The target was a carboxymuconolactone decarboxylase family protein from Sphingomonadaceae, possibly a single domain of it, with the sequence: MSEEMRRATGRQTFEEILGLPAGDPATPLMVAAQDFVFAEVWNRPGLDRRSRRWITLASVAAAGSPTAIHAYALAGLASGDLTMPELREFTLQFAIFQGFPKAVEVERILDEIARAQEDQLL

Its site, a largely helical surface crossed by loops, was engaged by an antibody Fv that began as: VH: EVQLVESGGGLVQPGGSLRLSCAASGFSVSDYIIHWVRQAPGKGLEWVASINKKYSVSYYADSVKGRFTISADTSKNTAYLQMNSLRAEDTAVYYCARKIDSDYPDKGLAYWGQGTLVTVSS VL: DIQMTQSPSSLSASVGDRVTITCRASQSVFNSLAWYQQKPGKAPKLLIYSASTLQSGVPSRFSGSRSGTDFTLTISSLQPEDFATYYCQQSESPRPTFGQGTKVEIK

Predicted structure:
Amino acid sequence: MSEEMRRATGRQTFEEILGLPAGDPATPLMVAAQDFVFAEVWNRPGLDRRSRRWITLASVAAAGSPTAIHAYALAGLASGDLTMPELREFTLQFAIFQGFPKAVEVERILDEIARAQEDQLL
Amino acid sequence: EVQLVESGGGLVQPGGSLRLSCAASGFSVSDYIIHWVRQAPGKGLEWVASINKKYSVSYYADSVKGRFTISADTSKNTAYLQMNSLRAEDTAVYYCARKIDSDYPDKGLAYWGQGTLVTVSS
Amino acid sequence: DIQMTQSPSSLSASVGDRVTITCRASQSVFNSLAWYQQKPGKAPKLLIYSASTLQSGVPSRFSGSRSGTDFTLTISSLQPEDFATYYCQQSESPRPTFGQGTKVEIK
Repeated sequence: MSEEMRRATGRQTFEEILGLPAGDPATPLMVAAQDFVFAEVWNRPGLDRRSRRWITLASVAAAGSPTAIHAYALAGLASGDLTMPELREFTLQFAIFQGFPKAVEVERILDEIARAQEDQLL
Repeated sequence: EVQLVESGGGLVQPGGSLRLSCAASGFSVSDYIIHWVRQAPGKGLEWVASINKKYSVSYYADSVKGRFTISADTSKNTAYLQMNSLRAEDTAVYYCARKIDSDYPDKGLAYWGQGTLVTVSS
Repeated sequence: DIQMTQSPSSLSASVGDRVTITCRASQSVFNSLAWYQQKPGKAPKLLIYSASTLQSGVPSRFSGSRSGTDFTLTISSLQPEDFATYYCQQSESPRPTFGQGTKVEIK
């Protein structure tokens, strides 16, 4: 795969996974994310997209990043890969191993997404 | 009980515009991703576009990106495909479709309309 | 986009024959593969989803299987109503793609 093809694949995969426009990467971290994480890792055959979403969501929730939790939960919902009932079950399962304070933060973010979607339909 | 009915097809000149409608019954268009799939005469099926109205996410095939716009109106329970800058190769029967019971990646398109013919010709 | 390659493009068969149609994905689509039947002038009909799950109301003579990126639709004993065109479709990507179709004709 040419460097040009790798960059294009990463941009498309980023948009498919996150539901956000991919920009041109401005830093070595963003180049690595687009050209490796999205162009290669998300497309590897060993694990399907839904499974990778659950691992990613558990990881960013454990890291305590509200921005990443929101981005990946919303992306899972918008793509049709995940549902809100599944995310509520995820939050309960997550609480067992990561504790209720972090799980309550995940639940607050899900409530925020649900409220924003309801306002948009009005 | 679940039904989809397409309308709005017809004869149009190259460079013209046409808007197709997909009227849904038995479910809300905000609860499922609505897909448009077309079939040129004597040819195979080609996916065209999809919309998740609840989360305001749409996807397009490269062949129509920039020319076609998918939308939905929850109050009329109808999805639309606005087709601009039409070309002869856009001549096809256009179907709208929905998955069985969820939008999970492994579910198939179980509900189809009967199609509406779009002919782009001088 | 993920390319879906069907083979054969067409085949001729007699009532009672075992028919096999294959579909290969250009990258892994896991089990996100569906099979459709289409008769002239009609919308496609879902036969199989999730690679091997039979859609409600579809006769048990239809079956699907997966080996890696290769998928197979099998009709165990072809019936007169099975003469049609068959399509596979991947939906692992939010930009799903169809195979080019396989026409099953009377021999």

Residues are numbered sequentially along each chain, and those without a heavy-chain or light-chain label belong to the target. All structures and binding outcomes described here were computed rather than measured.

At the outset, the heavy chain lay against the target's L74–A78 helix, Q117 and L121, with its third loop reaching R50, D81 and E86. The light chain met the P45–R49 stretch and E16. This design served as the first lead.

The first step combined heavy-chain K54→W and Y55→L with light-chain S93→G, and predicted binding went down sharply. Heavy-chain K54 had rested on Q117 and heavy-chain Y55 on L74, L77, A78 and Q117, while light-chain S93 only grazed E16 and R49. The variant could not be placed reliably on the target. A smaller side chain may have covered the hydrophobic helix face poorly, but no single mutation could be blamed, and the lead was unchanged.

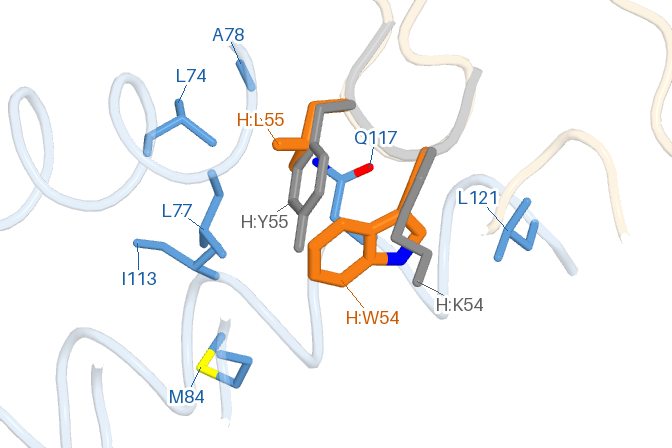
Heavy-chain K54→W and Y55→L near L74, L77, A78 and Q117, with old side chains in gray, new ones in orange and target residues in blue. Throughout, dashed lines are the polar contacts of just the one model drawn; the text follows the consensus of the predictions, so the two can differ.

With heavy-chain S28→T, the modelled grip on the target neither tightened nor loosened. Neither serine nor threonine made lasting contact from this position in the first loop, so the extra methyl group presumably had nothing to meet. It was not retained.

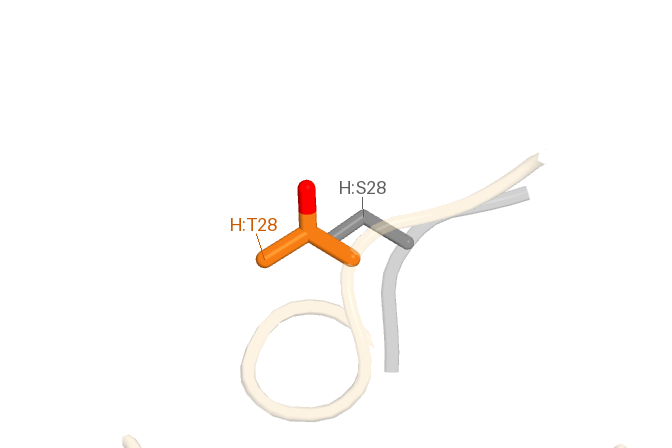
Heavy-chain S28→T, with no target residue near enough to be drawn.

Light-chain P94→S gave a binder predicted to be neither tighter nor looser. Serine kept the proline's contact with E16 and added a hydrogen bond to R49. Such a bond may barely repay the cost of displacing water, and the current lead kept its proline.

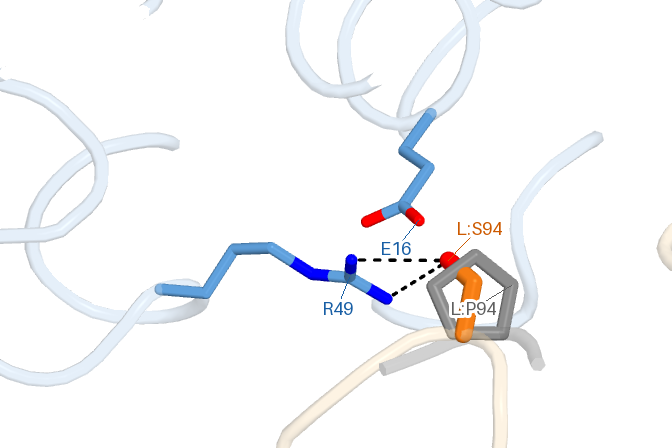
Light-chain P94→S beside E16 and R49.

In the variant carrying heavy-chain K54→Y with light-chain F30→L and E92→W, the computed interaction was greatly weakened. Besides the lysine's contact with Q117, the lead had light-chain F30 lying on P45, L47 and D48, and light-chain E92 hydrogen-bonded to the R49 backbone. No dependable binding mode emerged, so the individual effects remained unknown and all three mutations were discarded.

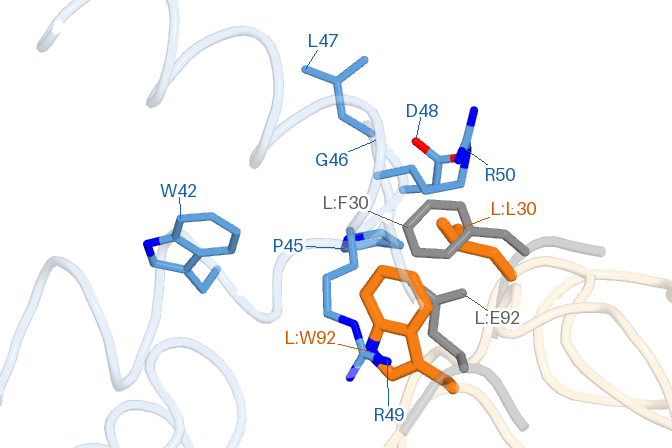
Light-chain F30→L and E92→W beside the target's P45–R50 stretch.

After heavy-chain S30→Y and S102→N with light-chain P94→I, the predicted affinity was higher. Heavy-chain Y30 kept the serine's contact with L121 and was long enough to hydrogen-bond to the Q117 backbone. Light-chain I94 lay against R49 as well as E16, whereas heavy-chain N102 merely brushed T83. Elsewhere, heavy-chain Y59 gained a hydrogen bond to the E16 backbone and light-chain E92 settled against D48, although light-chain S28 left P45. The longer reach of tyrosine and isoleucine offered a plausible but unseparated explanation, and the variant became the current lead.

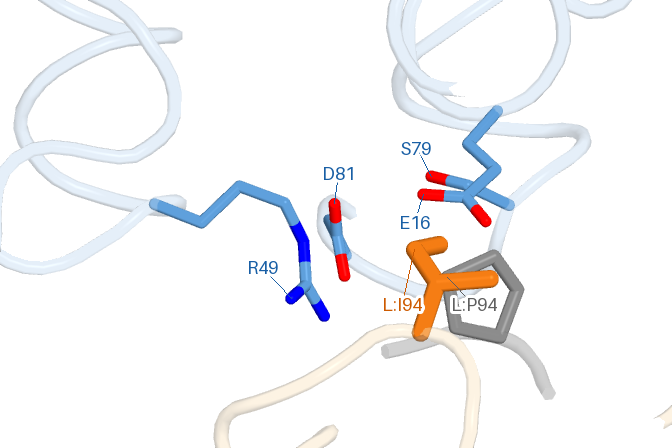
Light-chain P94→I with E16, R49, S79 and D81.

When light-chain S91→Y was applied, predicted binding stayed flat. The serine had only skimmed R49, and the tyrosine found no stable partner on the target. The position appeared to tolerate bulk without using it, and the lead stood.

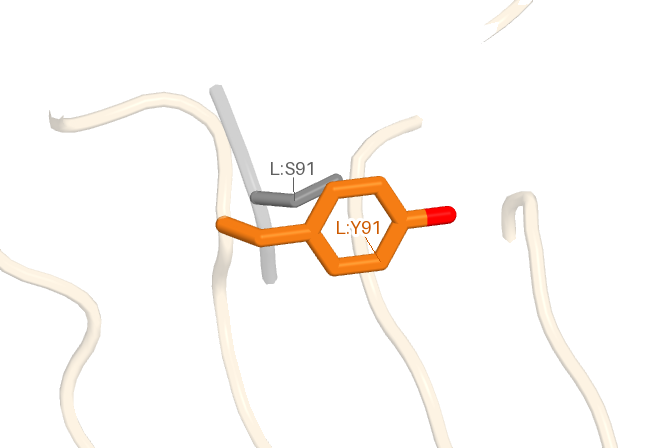
Light-chain S91→Y, with no target residue within drawing range.

With heavy-chain Y30→S and light-chain F30→W and R95→N, the modelled grip loosened. The restored serine lost both Q117 and L121. Light-chain R95 had formed a hydrogen bond to Q12 and a salt bridge with E16, whereas the shorter, neutral asparagine scarcely reached E16. The tryptophan covered G46, L47 and D48 just as phenylalanine had. The other two mutations were therefore the likelier causes, and none was kept.

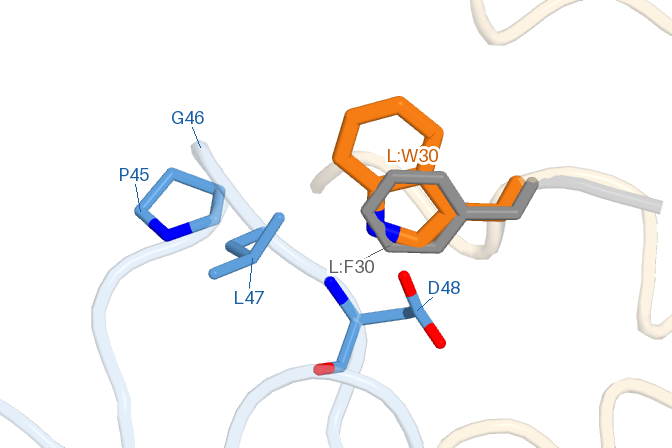
Light-chain F30→W against P45, G46, L47 and D48.

Heavy-chain Y55→Q was predicted to make a far looser binder. The tyrosine had spanned L74, L77, A78 and Q117, and with glutamine no convincing complex was found. This isolated change suggested that a flexible polar amide could not replace a broad ring on that mostly nonpolar surface. The tyrosine stayed.

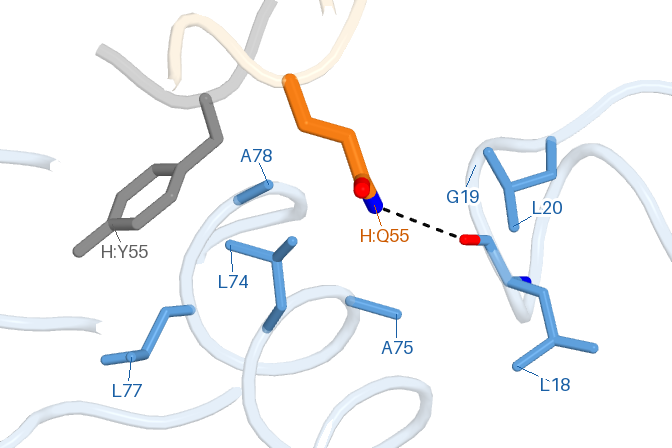
Heavy-chain Y55→Q near L74, A75, L77, A78 and the L18–L20 segment.

In the variant with light-chain S32→Y, S91→Y and R95→H, the computed interaction was strengthened. Light-chain S32 had been idle, but its replacement lay across D48 and R50 and hydrogen-bonded to D48. The histidine gave up the arginine's salt bridge and its bond to Q12, yet held E16 through a hydrogen bond, and light-chain Q27 came to rest on P45. Light-chain Y91, neutral when tried alone, again made no lasting contact. Light-chain Y32 was thus the most plausible contributor, though it was never tested separately. All three mutations entered the current lead.

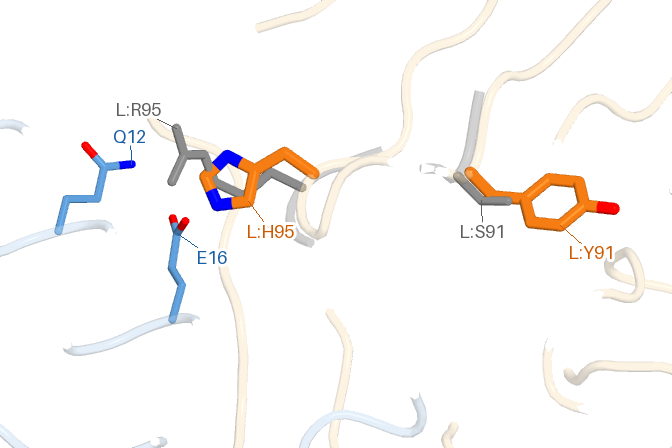
Light-chain R95→H and S91→Y, shown with Q12 and E16.

After heavy-chain Y30→F, Y55→P and D103→H, the predicted affinity was much lower. Phenylalanine lacked the hydroxyl available for bonding to the Q117 backbone, proline removed the ring from the L74–A78 helix, and the aspartate had only grazed T83 and P85. The variant had no trustworthy placement and was dropped. Given the glutamine result, losing heavy-chain Y55 could have been sufficient.

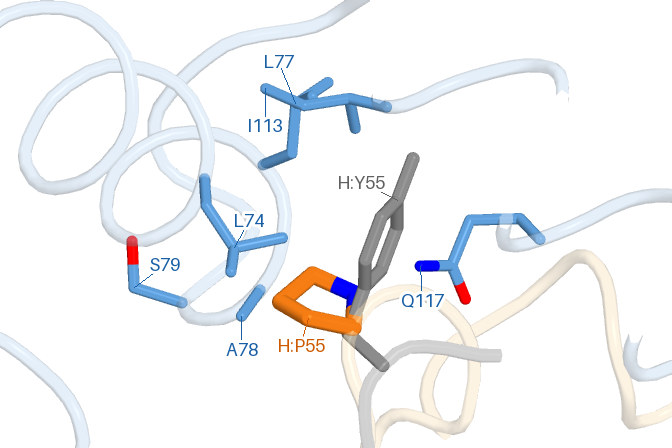
Heavy-chain Y55→P near L74, L77, A78 and Q117, overlaid on the earlier design's pose.

When light-chain E92→Q was applied, predicted binding went down. The mutation removed a negative charge close to D48, which might have seemed helpful. Glutamine still touched D48 and kept its own backbone's bond to R49, but the glutamate's hydrogen bond to the R49 backbone disappeared, as did the contact of light-chain Q27 with P45. A carboxylate is a stronger acceptor than an amide, and that bond apparently outweighed the repulsion. Glutamate was retained.

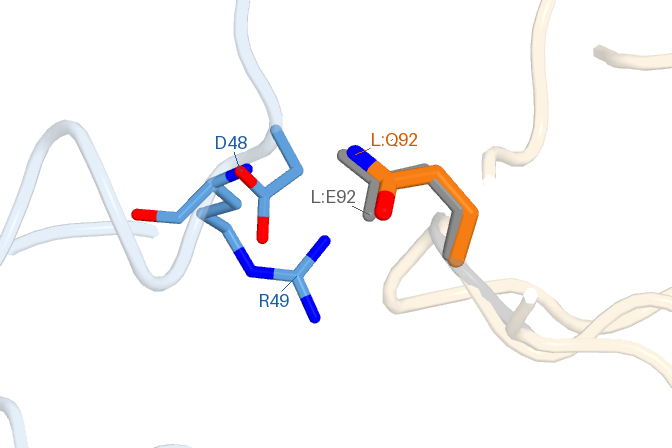
Light-chain E92→Q beside D48 and R49.

With heavy-chain P105→G, the modelled grip tightened. The proline had leaned on R50, D81 and T83, whereas glycine hydrogen-bonded to E86 through its backbone, and the neighbouring heavy-chain Y104 settled onto P85 and E86. Glycine has the backbone NH that proline lacks, and its flexibility probably let the loop reseat. This seemed to offset the approach of heavy-chain D106 to the like-charged D81 and the departure of light-chain Q27 from P45. The variant became the current lead.

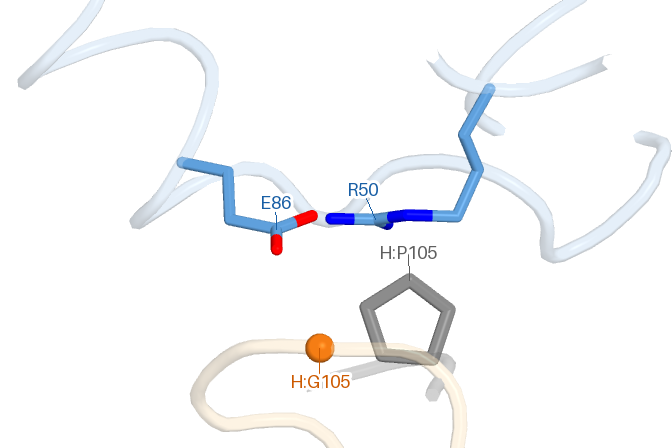
Heavy-chain P105→G with R50 and E86, the earlier binder overlaid on the new pose.

Heavy-chain I33→W was expected to make a much looser binder. The isoleucine had made only glancing contact with S79 and G80, yet with tryptophan the complex could not be modelled reliably. Lost contacts hardly explained this, and the large indole may simply not have fitted. The mutation was rejected.

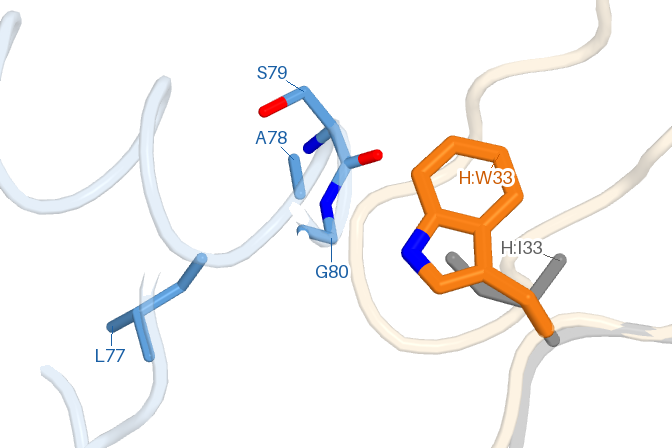
Heavy-chain I33→W near L77, A78, S79 and G80, overlaid on the earlier design's pose.

In the heavy-chain V57→L variant, the computed interaction was strengthened. Valine had touched A78 alone, while leucine also reached G19 and S79. These small target residues presumably left room for a slightly longer nonpolar side chain, and the leucine was carried forward.

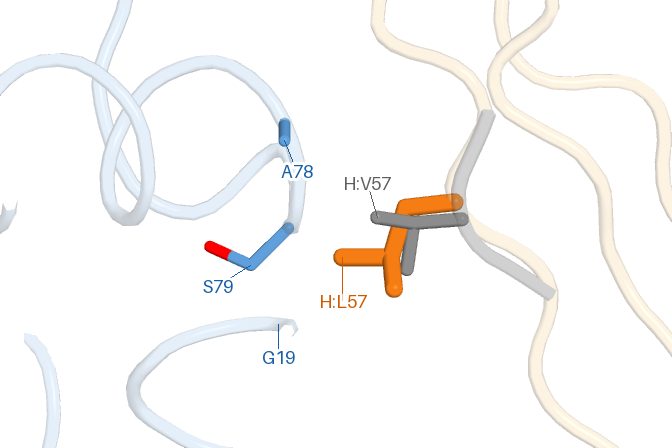
Heavy-chain V57→L against G19, A78 and S79.

After heavy-chain Y55→K, the predicted affinity was far lower. The ring's contacts with L74, L77, A78 and Q117 gave way to no credible binding mode. Lysine's narrow, charged side chain seemed no better a cover for this patch than leucine, glutamine or proline, and the lead was unchanged.

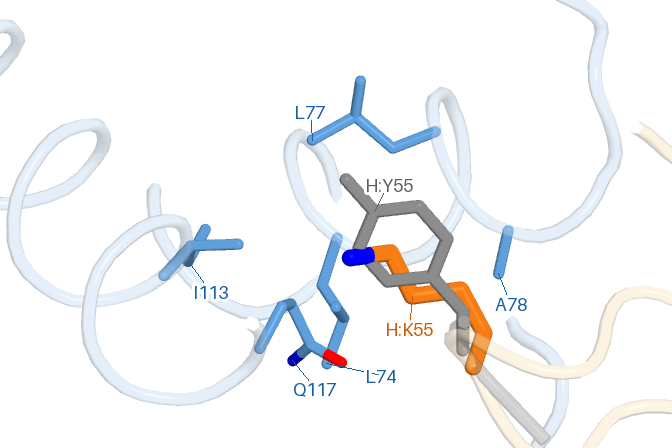
Heavy-chain Y55→K near L74, L77, A78, I113 and Q117, overlaid on the earlier design's pose.

The best design overall carried heavy-chain S30→Y, V57→L, S102→N and P105→G with light-chain S32→Y, S91→Y, P94→I and R95→H. Its interface was modelled with confidence, and it was predicted to bind far better than the starting Fv. Its sequence was: VH: EVQLVESGGGLVQPGGSLRLSCAASGFSVYDYIIHWVRQAPGKGLEWVASINKKYSLSYYADSVKGRFTISADTSKNTAYLQMNSLRAEDTAVYYCARKIDNDYGDKGLAYWGQGTLVTVSS VL: DIQMTQSPSSLSASVGDRVTITCRASQSVFNYLAWYQQKPGKAPKLLIYSASTLQSGVPSRFSGSRSGTDFTLTISSLQPEDFATYYCQQYESIHPTFGQGTKVEIK

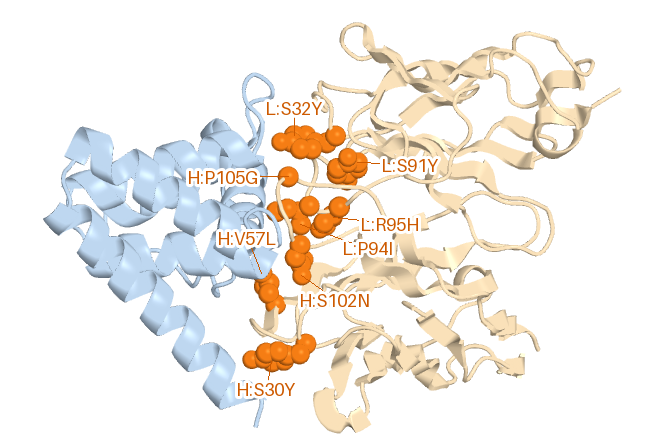
The final complex, with the target in pale blue, the binder in pale orange and side chains that differ from the start as orange spheres.

Taken together, the predictions favored tyrosine at heavy-chain 55 over L74, L77 and A78, where every variant lacking it fared far worse. Beside it, they favored leucine at heavy-chain 57 to reach G19 and S79, and glycine at heavy-chain 105 to offer its backbone to E86. On the other side of the site, they favored glutamate at light-chain 92 for the R49 backbone, despite the nearby D48.

Support from combined mutations was less direct. It pointed to tyrosines able both to cover surface and to hydrogen-bond, at heavy-chain 30 against Q117 and L121 and at light-chain 32 against D48 and R50. The preferred design also placed an aromatic ring at light-chain 30 over G46–D48, isoleucine at light-chain 94 between E16 and R49, and a hydrogen-bonding partner for E16 at light-chain 95. The predictions argued against polar or charged replacements for heavy-chain Y55, a bulky ring at heavy-chain 33 and neutralizing light-chain E92, and they offered no reward for enlarging side chains that still fell short of the target.